# Reading a minibinder interface, edit by edit

The target was a bacteriophage T5 Orf172 DNA-binding domain-containing protein from Enterobacterales: MAHRFINKAEGGWIYVLMSGTDIYRYKVGKTINHPVERFLQLRTGDPTLALQVAYFVPVLVGFKLRSLENAIHHQLAAAVGRISCYDDTISEWFHGDARNAWLEMDMMFEEFNLTVTDYYQPNQNKIVRFWGADLEAEYPLRFEFINRDNGEIDF

The starting design was a 78-residue minibinder: SKEGERLIKMILESLEKYGISRKNSNAAKIIIDAYRSGNKDFFAEGLKVLEENAKKEPGLKVVVELLKELYKVLLAMN

Predicted complex (target, then binder):
């Protein structure tokens, strides 16, 4: 089930993007907004971008979103290699089959007792994994109807 | 720093000496990487997990104490 009632104050997201032009590289980023909104902003630069997976990280997990993303980036750089920008700055893109990136992420979460679940519950202390296709399929219609029809508080 | 690198060596040696589990050894090494990247928040957050785990793995307490010393070095580099 998609995260249609997730309050933005409850946590943030770490997501994996893949490119249709090269499936042997992927981006790992973070956002406090909906990951589909973030993905659509980035798609203007590469229309073949697809959301592979997004992990919702509740505040109650006890790791700050930025610190966790940074640690993931360093672990991925060591494990699979990090892509450098033309100007020698480091990027948030990594070498490897984007379809398997979630395995590296799950391994790191396990090392720190960060339980991953596929089932969202409000105010839990578990990371919630959402597959990108599921988030994309539900995003515009579910949120728009829910927010308009029943007056639910938005994120 | 020279002090940070000496502490890292001691931590790695202690992981082997006290027979620390593979999971906690890997976690400790990731925390060492956080020291090297200046990720102070992740270091502290990860250290809390190892402190909790040390309740079930007594040899890990020595590693936790060394990591606390490494954290002091990390904070001083600010």
């Amino acid at each position: 089930m998609a995260h249609r009632f997730i309050n933005k104050a409850e946590g943030g997201w770490i997501y994996v993007l893949m490119s249709g032009t090269d499936i042997y590289r992927y981006k790992v980023g973070k956002t406090i907004n909906h990951p589909v909104e973030r993905f659509l902003q980035l798609r203007t630069g590469d229309p073949t971008l697809a959301l592979q997976v997004a992990y919702f990280v509740p505040v109650l997990v006890g790791f700050k979103l930025r610190s966790l993303e940074n640690a993931i980036h360093h672990q991925l750089a060591a494990a699979v290699g990090r892509i450098s920008c033309y100007d020698d700055t480091i990027s948030e893109w990594f070498h490897g089959d984007a379809r398997n990136a979630w395995l590296e992420m799950d391994m790191m979460f396990e090392e720190f007792n960060l339980t991953v679940t596929d089932y969202y519950q409000p105010n839990q202390n578990k990371i919630v994994r959402f597959w990108g296709a599921d988030l994309e399929a539900e995003y515009p219609l579910r949120f728009e109807f829910i927010n308009r029809d029943n007056g639910e508080i938005d994120f | 720093s020279k002090e940070g690198e000496r502490l890292i060596k001691m931590i790695l040696e202690s992981l082997e000496k006290y027979g620390i589990s593979r999971k906690n050894s890997n976690a400790a090494k990731i925390i060492i990487d956080a020291y090297r990247s200046g990720n102070k928040d992740f270091f502290a957050e990860g250290l809390k997990v190892l402190e909790e785990n040390a309740k079930k793995e007594p040899g890990l307490k020595v590693v936790v104490e060394l990591l606390k010393e490494l954290y002091k070095v990390l904070l001083a580099m600010n």

The site centered on the target's hydrophobic Phe63, Ala71 and Phe112, bordered by polar residues such as Lys64, Ser67, His74, Gln75, Glu111 and Asn113. The binder covered it with its second and third helices and the loop between them.

All structures here were computed rather than measured, so every effect on binding is a prediction. Each candidate carried edits to the working design, the best binder so far, and was compared with it.

## The helices over the aromatic patch

The first candidate had valine in place of Ala27 and threonine in place of Ser37. The predicted effect on affinity was strongly detrimental. On the second helix, Ala27 had rested against target Phe112, and Ser37 against target His74. No reliable binding arrangement emerged, perhaps because both new side chains branch near the backbone, adding bulk and suiting a helix poorly.

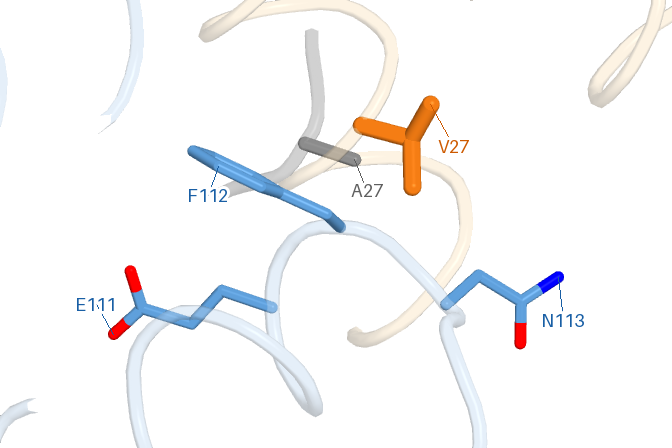
Valine in place of Ala27 near target Glu111, Phe112 and Asn113, with the old side chain gray, the new one orange and target residues blue. In every panel, a dashed line is a polar contact in that particular model; the text goes by what most predictions agree on, which may be fewer bonds.

Next came alanine in place of Arg22 and asparagine in place of Gly46. On this prediction, they would make binding much weaker. Arg22 had made no lasting contact, while Gly46, on the third helix, had grazed target Phe63 and Phe112. The binder's placement became uncertain, possibly because a polar side chain crowded those rings.

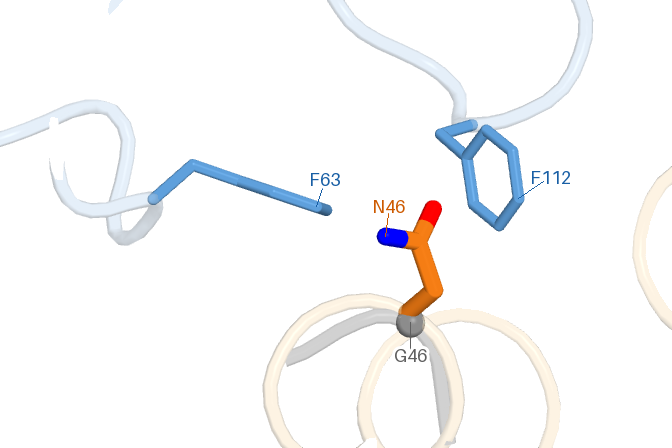
Asparagine in place of Gly46, overlaid on the earlier pose, with target Phe63 and Phe112.

Given asparagine in place of Ser37 and methionine in place of Phe42, the binder would likely bind far worse. Ser37 had touched target His74, while Phe42 had reached from the third helix among target Phe63, Ser67, Leu68, Ala71, Met108 and Phe112. No convincing complex formed, and flexible methionine may have filled that space less well than a flat ring.

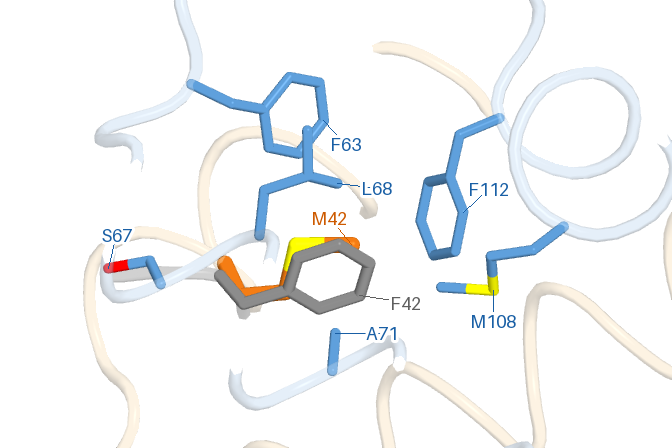
Methionine in place of Phe42, with target Phe63, Leu68, Met108 and Phe112.

With leucine in place of Phe42 and methionine in place of Glu45, the computed effect was severely detrimental. Glu45 had lain against target Phe63 and hydrogen-bonded to target Ser67 and the backbone of Lys64. Methionine is poorly suited to such bonds, and leucine offers less surface than phenylalanine. Either could explain why the binder found no dependable position.

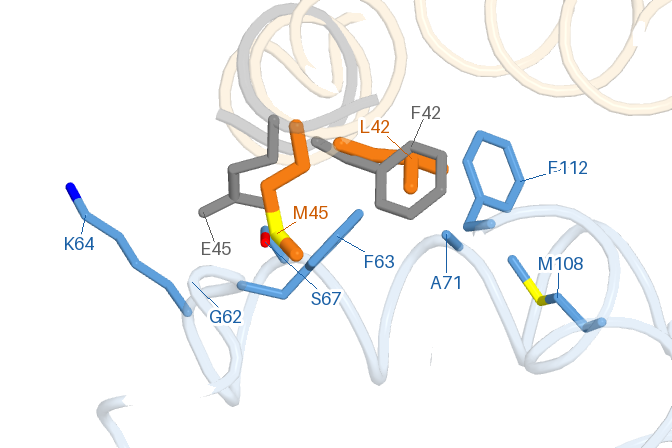
Leucine in place of Phe42 and methionine in place of Glu45, overlaid on the earlier pose, with target Phe63, Lys64, Ser67 and Phe112.

## The second helix and the acidic rim

The next candidate put arginine in place of Asn26 and asparagine in place of Asp33. As modeled, these edits would make binding stronger. Asn26 had simply touched target Glu111, whereas arginine formed a salt bridge with it and also lay against target Met107. Asp33 had lacked a steady partner, and Asn33 only brushed target His74, Gln75 and Ala78.

Elsewhere, binder Ser37 and Asn39 gained hydrogen bonds to target Asn70, and binder Ile30 traded target Glu111 for Met108. A long, positive side chain plausibly suited this acidic rim, although neither edit was tested alone. Both entered the working design.

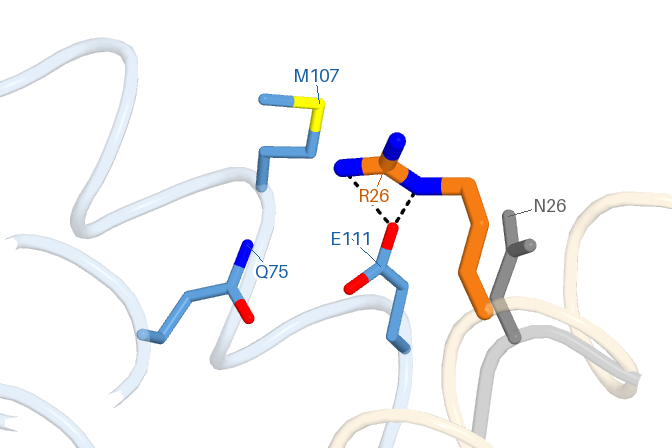
Arginine in place of Asn26, with target Gln75, Met107 and Glu111.

With leucine in place of Arg26 and glycine in place of Ala27, the binder was expected to hold the target far less well. Leucine could not keep the salt bridge to target Glu111, and glycine lacked the methyl group that had met target Phe112. Glycine may also have loosened the helix. The binding geometry was left unresolved.

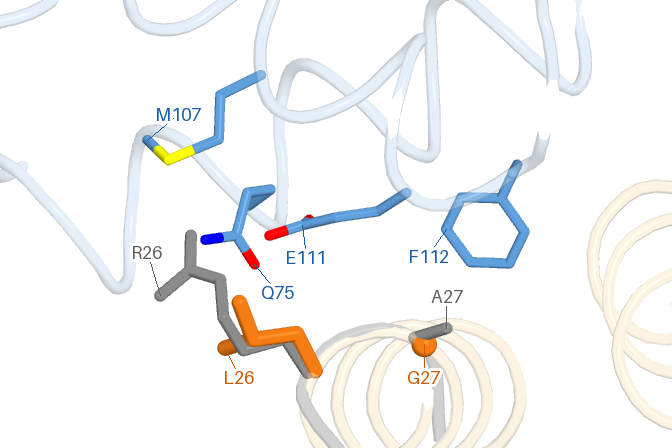
Leucine in place of Arg26 and glycine in place of Ala27, overlaid on the earlier pose, with target Met107, Glu111 and Phe112.

Histidine in place of Arg26, together with leucine in place of Val49, was highly detrimental to predicted affinity. Shorter and mostly neutral, histidine was probably a poor partner for target Glu111. On the third helix, Val49 had nestled against target Phe63, Phe112 and Asn113, where leucine may have been too large. No trustworthy arrangement was available to check either idea.

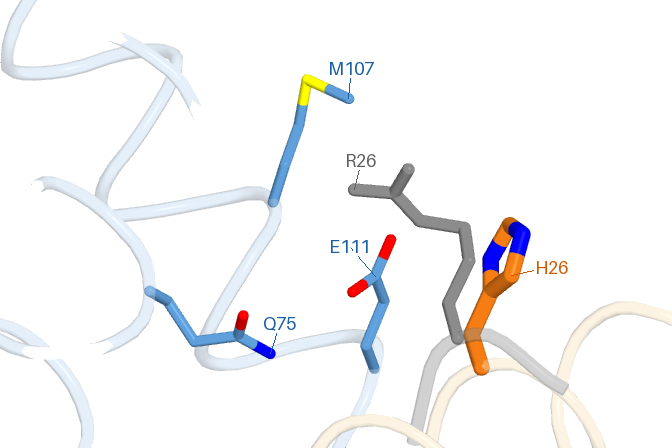
Histidine in place of Arg26, with target Gln75, Met107 and Glu111.

## The hydrophobic center and its neighbors

Another candidate had histidine in place of Ser37 and glutamine in place of Phe42. The prediction was for much weaker binding. Ser37 had hydrogen-bonded to target Asn70 and touched target His74, in a space that histidine might overfill. Glutamine offered a polar amide to the largely nonpolar surface that Phe42 had covered. The binder could not be placed with confidence.

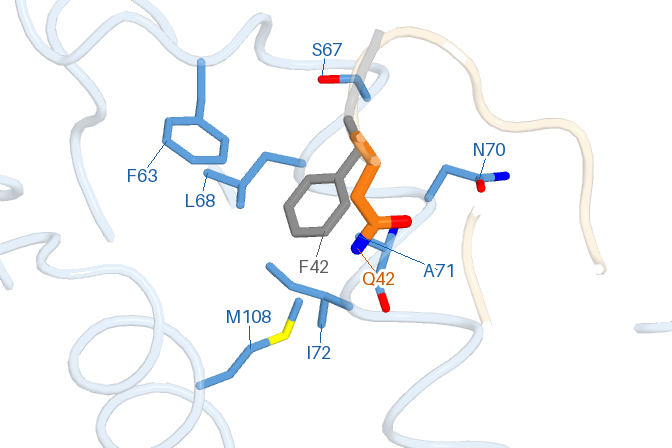
Glutamine in place of Phe42, overlaid on the earlier pose, with target Phe63, Leu68, Ala71 and Met108.

Given alanine in place of Ile30 and isoleucine in place of Phe42, the binder would probably bind much worse. From the second helix, Ile30 had contacted target Gln75, Met108 and Phe112, sharing the latter pair with binder Phe42. Both edits kept hydrophobic character but removed volume, and the lack of a well-defined complex suggested that size and shape mattered too.

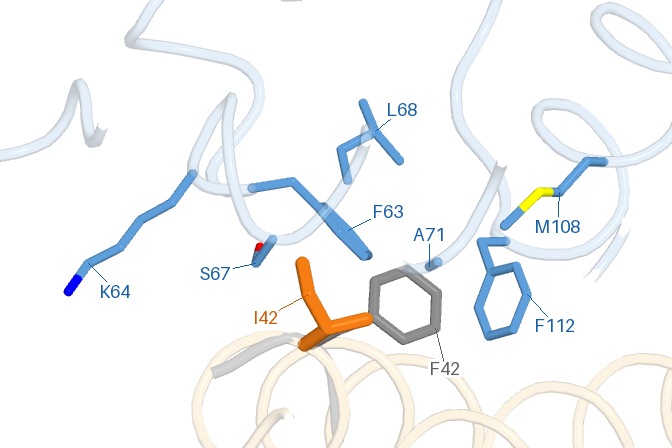
Isoleucine in place of Phe42, overlaid on the earlier pose, with target Phe63, Ala71, Met108 and Phe112.

For glycine in place of Ala27 with methionine in place of Phe42, the expected effect was sharply detrimental. Both original residues had leaned on target Phe112, so the edits may have stripped support from that ring on both binder helices at once. The model offered no firm placement.

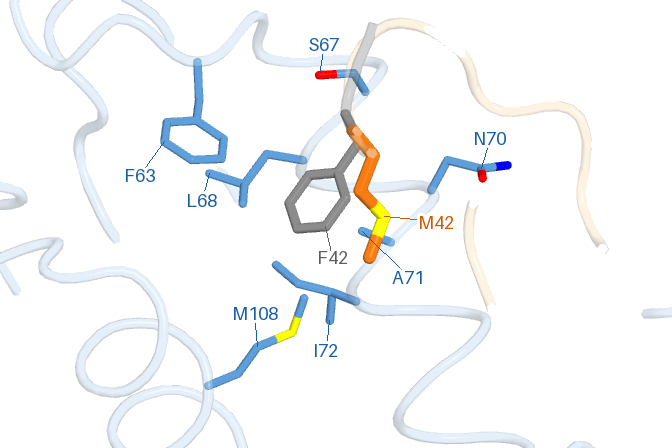
Methionine in place of Phe42, overlaid on the earlier pose, with target Phe63, Ser67, Leu68 and Met108.

Glutamate in place of Ile30 and serine in place of Val49 were predicted to weaken binding greatly. The original side chains had both touched target Phe112. Now the binder sat differently, with Glu30 against target Leu103 and Ser49 without a consistent partner. Polar groups are costly to pull out of water, which may have disfavored the former arrangement.

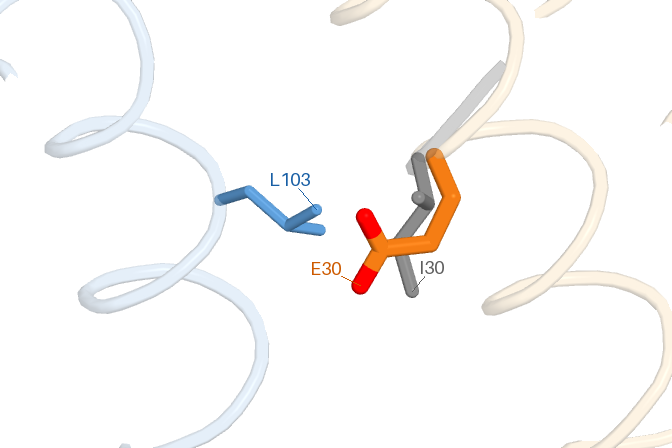
Glutamate in place of Ile30, with the old binder overlaid on the new pose beside target Leu103.

With lysine in place of Glu45 and arginine in place of Val49, the binder would likely bind far more poorly. Lysine could not accept the hydrogen bonds from target Ser67 and the Lys64 backbone, and it risked repelling that target lysine. Arginine brought bulk and charge where valine had met the target's aromatic rings. No credible binding position remained.

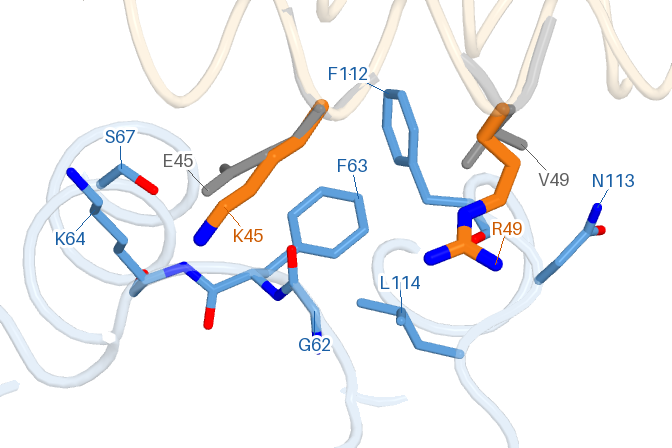
Arginine in place of Val49 and lysine in place of Glu45, overlaid on the earlier pose, with target Phe63, Lys64, Ser67 and Phe112.

The following candidate carried glutamate in place of Phe42 and leucine in place of Val49. The modeled effect was heavily detrimental. Both original residues had engaged target Phe63 and Phe112, but the binder shifted and neither replacement kept a stable contact. The cost of burying a charge at position 42 was a plausible contributor.

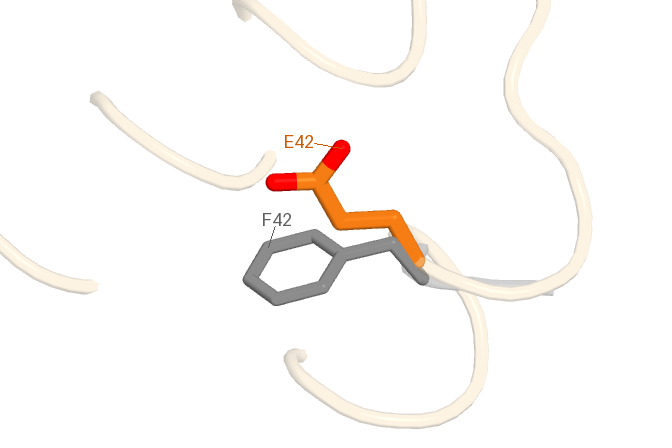
Glutamate in place of Phe42, with the old binder overlaid on the new pose and no target residue close enough to draw.

Leucine in place of Phe42 and leucine in place of Asn53 would, by this prediction, make binding far weaker. The first edit removed the central ring, and the second removed a third-helix amide that had hydrogen-bonded to target Asn113. The resulting complex was too uncertain to show which loss mattered more.

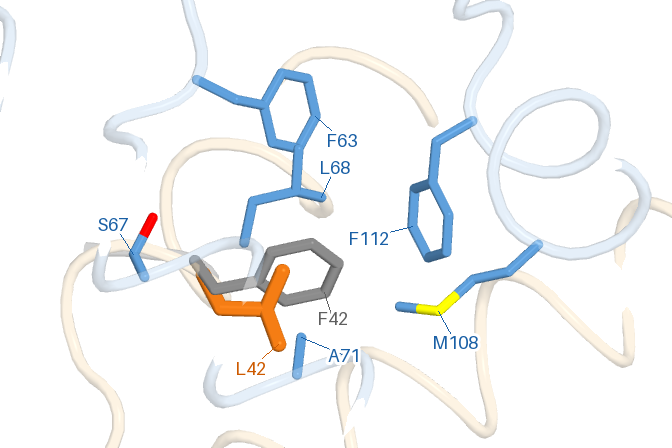
Leucine in place of Phe42, overlaid on the earlier pose, with target Phe63, Leu68, Ala71 and Phe112.

## The polar edges and the connecting loop

Given methionine in place of Lys23 and leucine in place of Val49, the binder was expected to bind much worse. On the second helix, Lys23 had lain along target Glu111 and hydrogen-bonded to target Asn113. Methionine lacked its charged amine, and leucine may have crowded the same corner of the site. The binder's orientation was left in doubt.

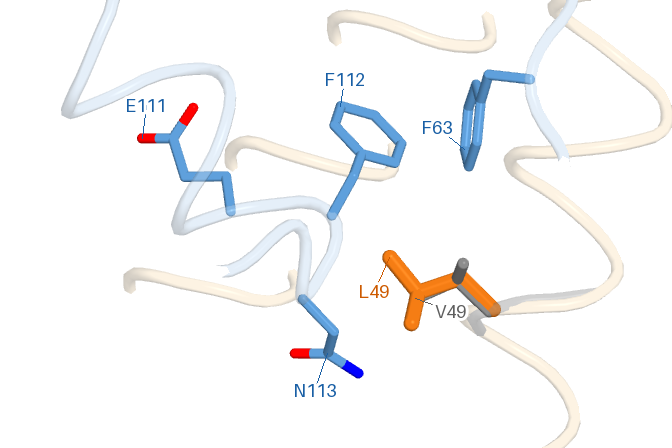
Leucine in place of Val49, overlaid on the earlier pose, with target Phe63, Glu111, Phe112 and Asn113.

Then came aspartate in place of Asn39 and lysine in place of Leu75. The predicted effect on affinity was strongly beneficial. In the connecting loop, Asn39 had hydrogen-bonded to target Asn70 and the backbone of target Ser67. Aspartate still touched and hydrogen-bonded to Ser67 but let go of Asn70. Position 75, on the fourth helix, had no regular target contact before or after.

Binder Asn33 now rested on target His74 and hydrogen-bonded to it and to target Gln75. Meanwhile, binder Ser37 lost target Asn70 and His74, and binder Ile30 lost target Met108. The polar edge may have settled into a better fit, but the contacts did not fully explain so large a gain or assign it to either edit. Both were kept.

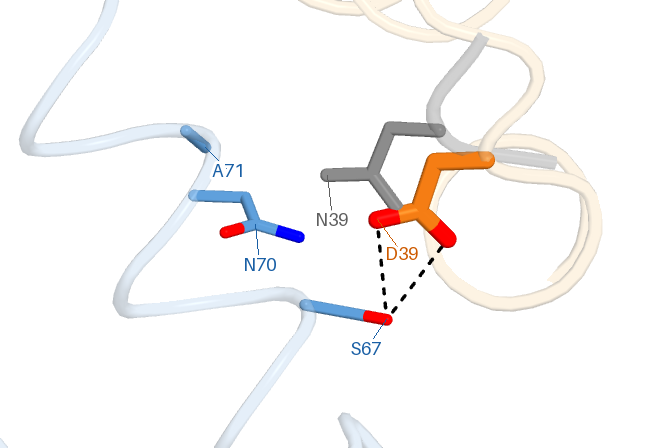
Aspartate in place of Asn39, with target Ser67, Asn70 and Ala71.

## The interface as a whole

The best design carried Arg26, Asn33, Asp39 and Lys75. Its interface was modeled with confidence, and its predicted binding was far better than at the start.

Its sequence was: SKEGERLIKMILESLEKYGISRKNSRAAKIIINAYRSGDKDFFAEGLKVLEENAKKEPGLKVVVELLKELYKVLKAMN

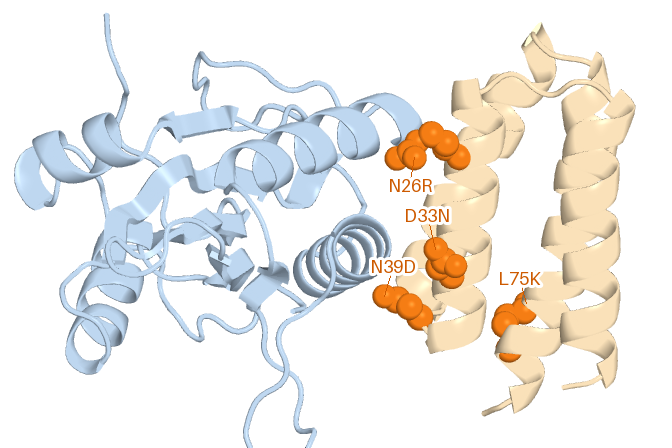
The final complex, with the target pale blue, the binder pale orange and side chains that differ from the start as orange spheres.

Because edits came in pairs, preferences at single positions remained inferences. The predictions favored a closely fitted hydrophobic center over target Phe63 and Phe112. On the binder, that meant an aromatic Phe42, a small Ala27, aliphatic Ile30, Ile31 and Val49, and room left by Gly46. Ile31 was never varied, and no other aromatic residue was tried at position 42.

Around that center, the predictions favored matched polar partners. In the final model, the binder's positive Arg26 formed salt bridges with target Glu104 and Glu111, and its negative Asp41 with target Lys64. Hydrogen bonds joined binder Asn33 to target His74 and Gln75, binder Asp39 to target Ser67, and binder Lys23 and Asn53 to target Asn113. Binder Glu45 lay against target Gly62 and Phe63.

The predictions argued against shrinking or crowding the center, bringing charged or polar groups into it, and exchanging the binder's polar rim residues for hydrophobic or oppositely charged ones.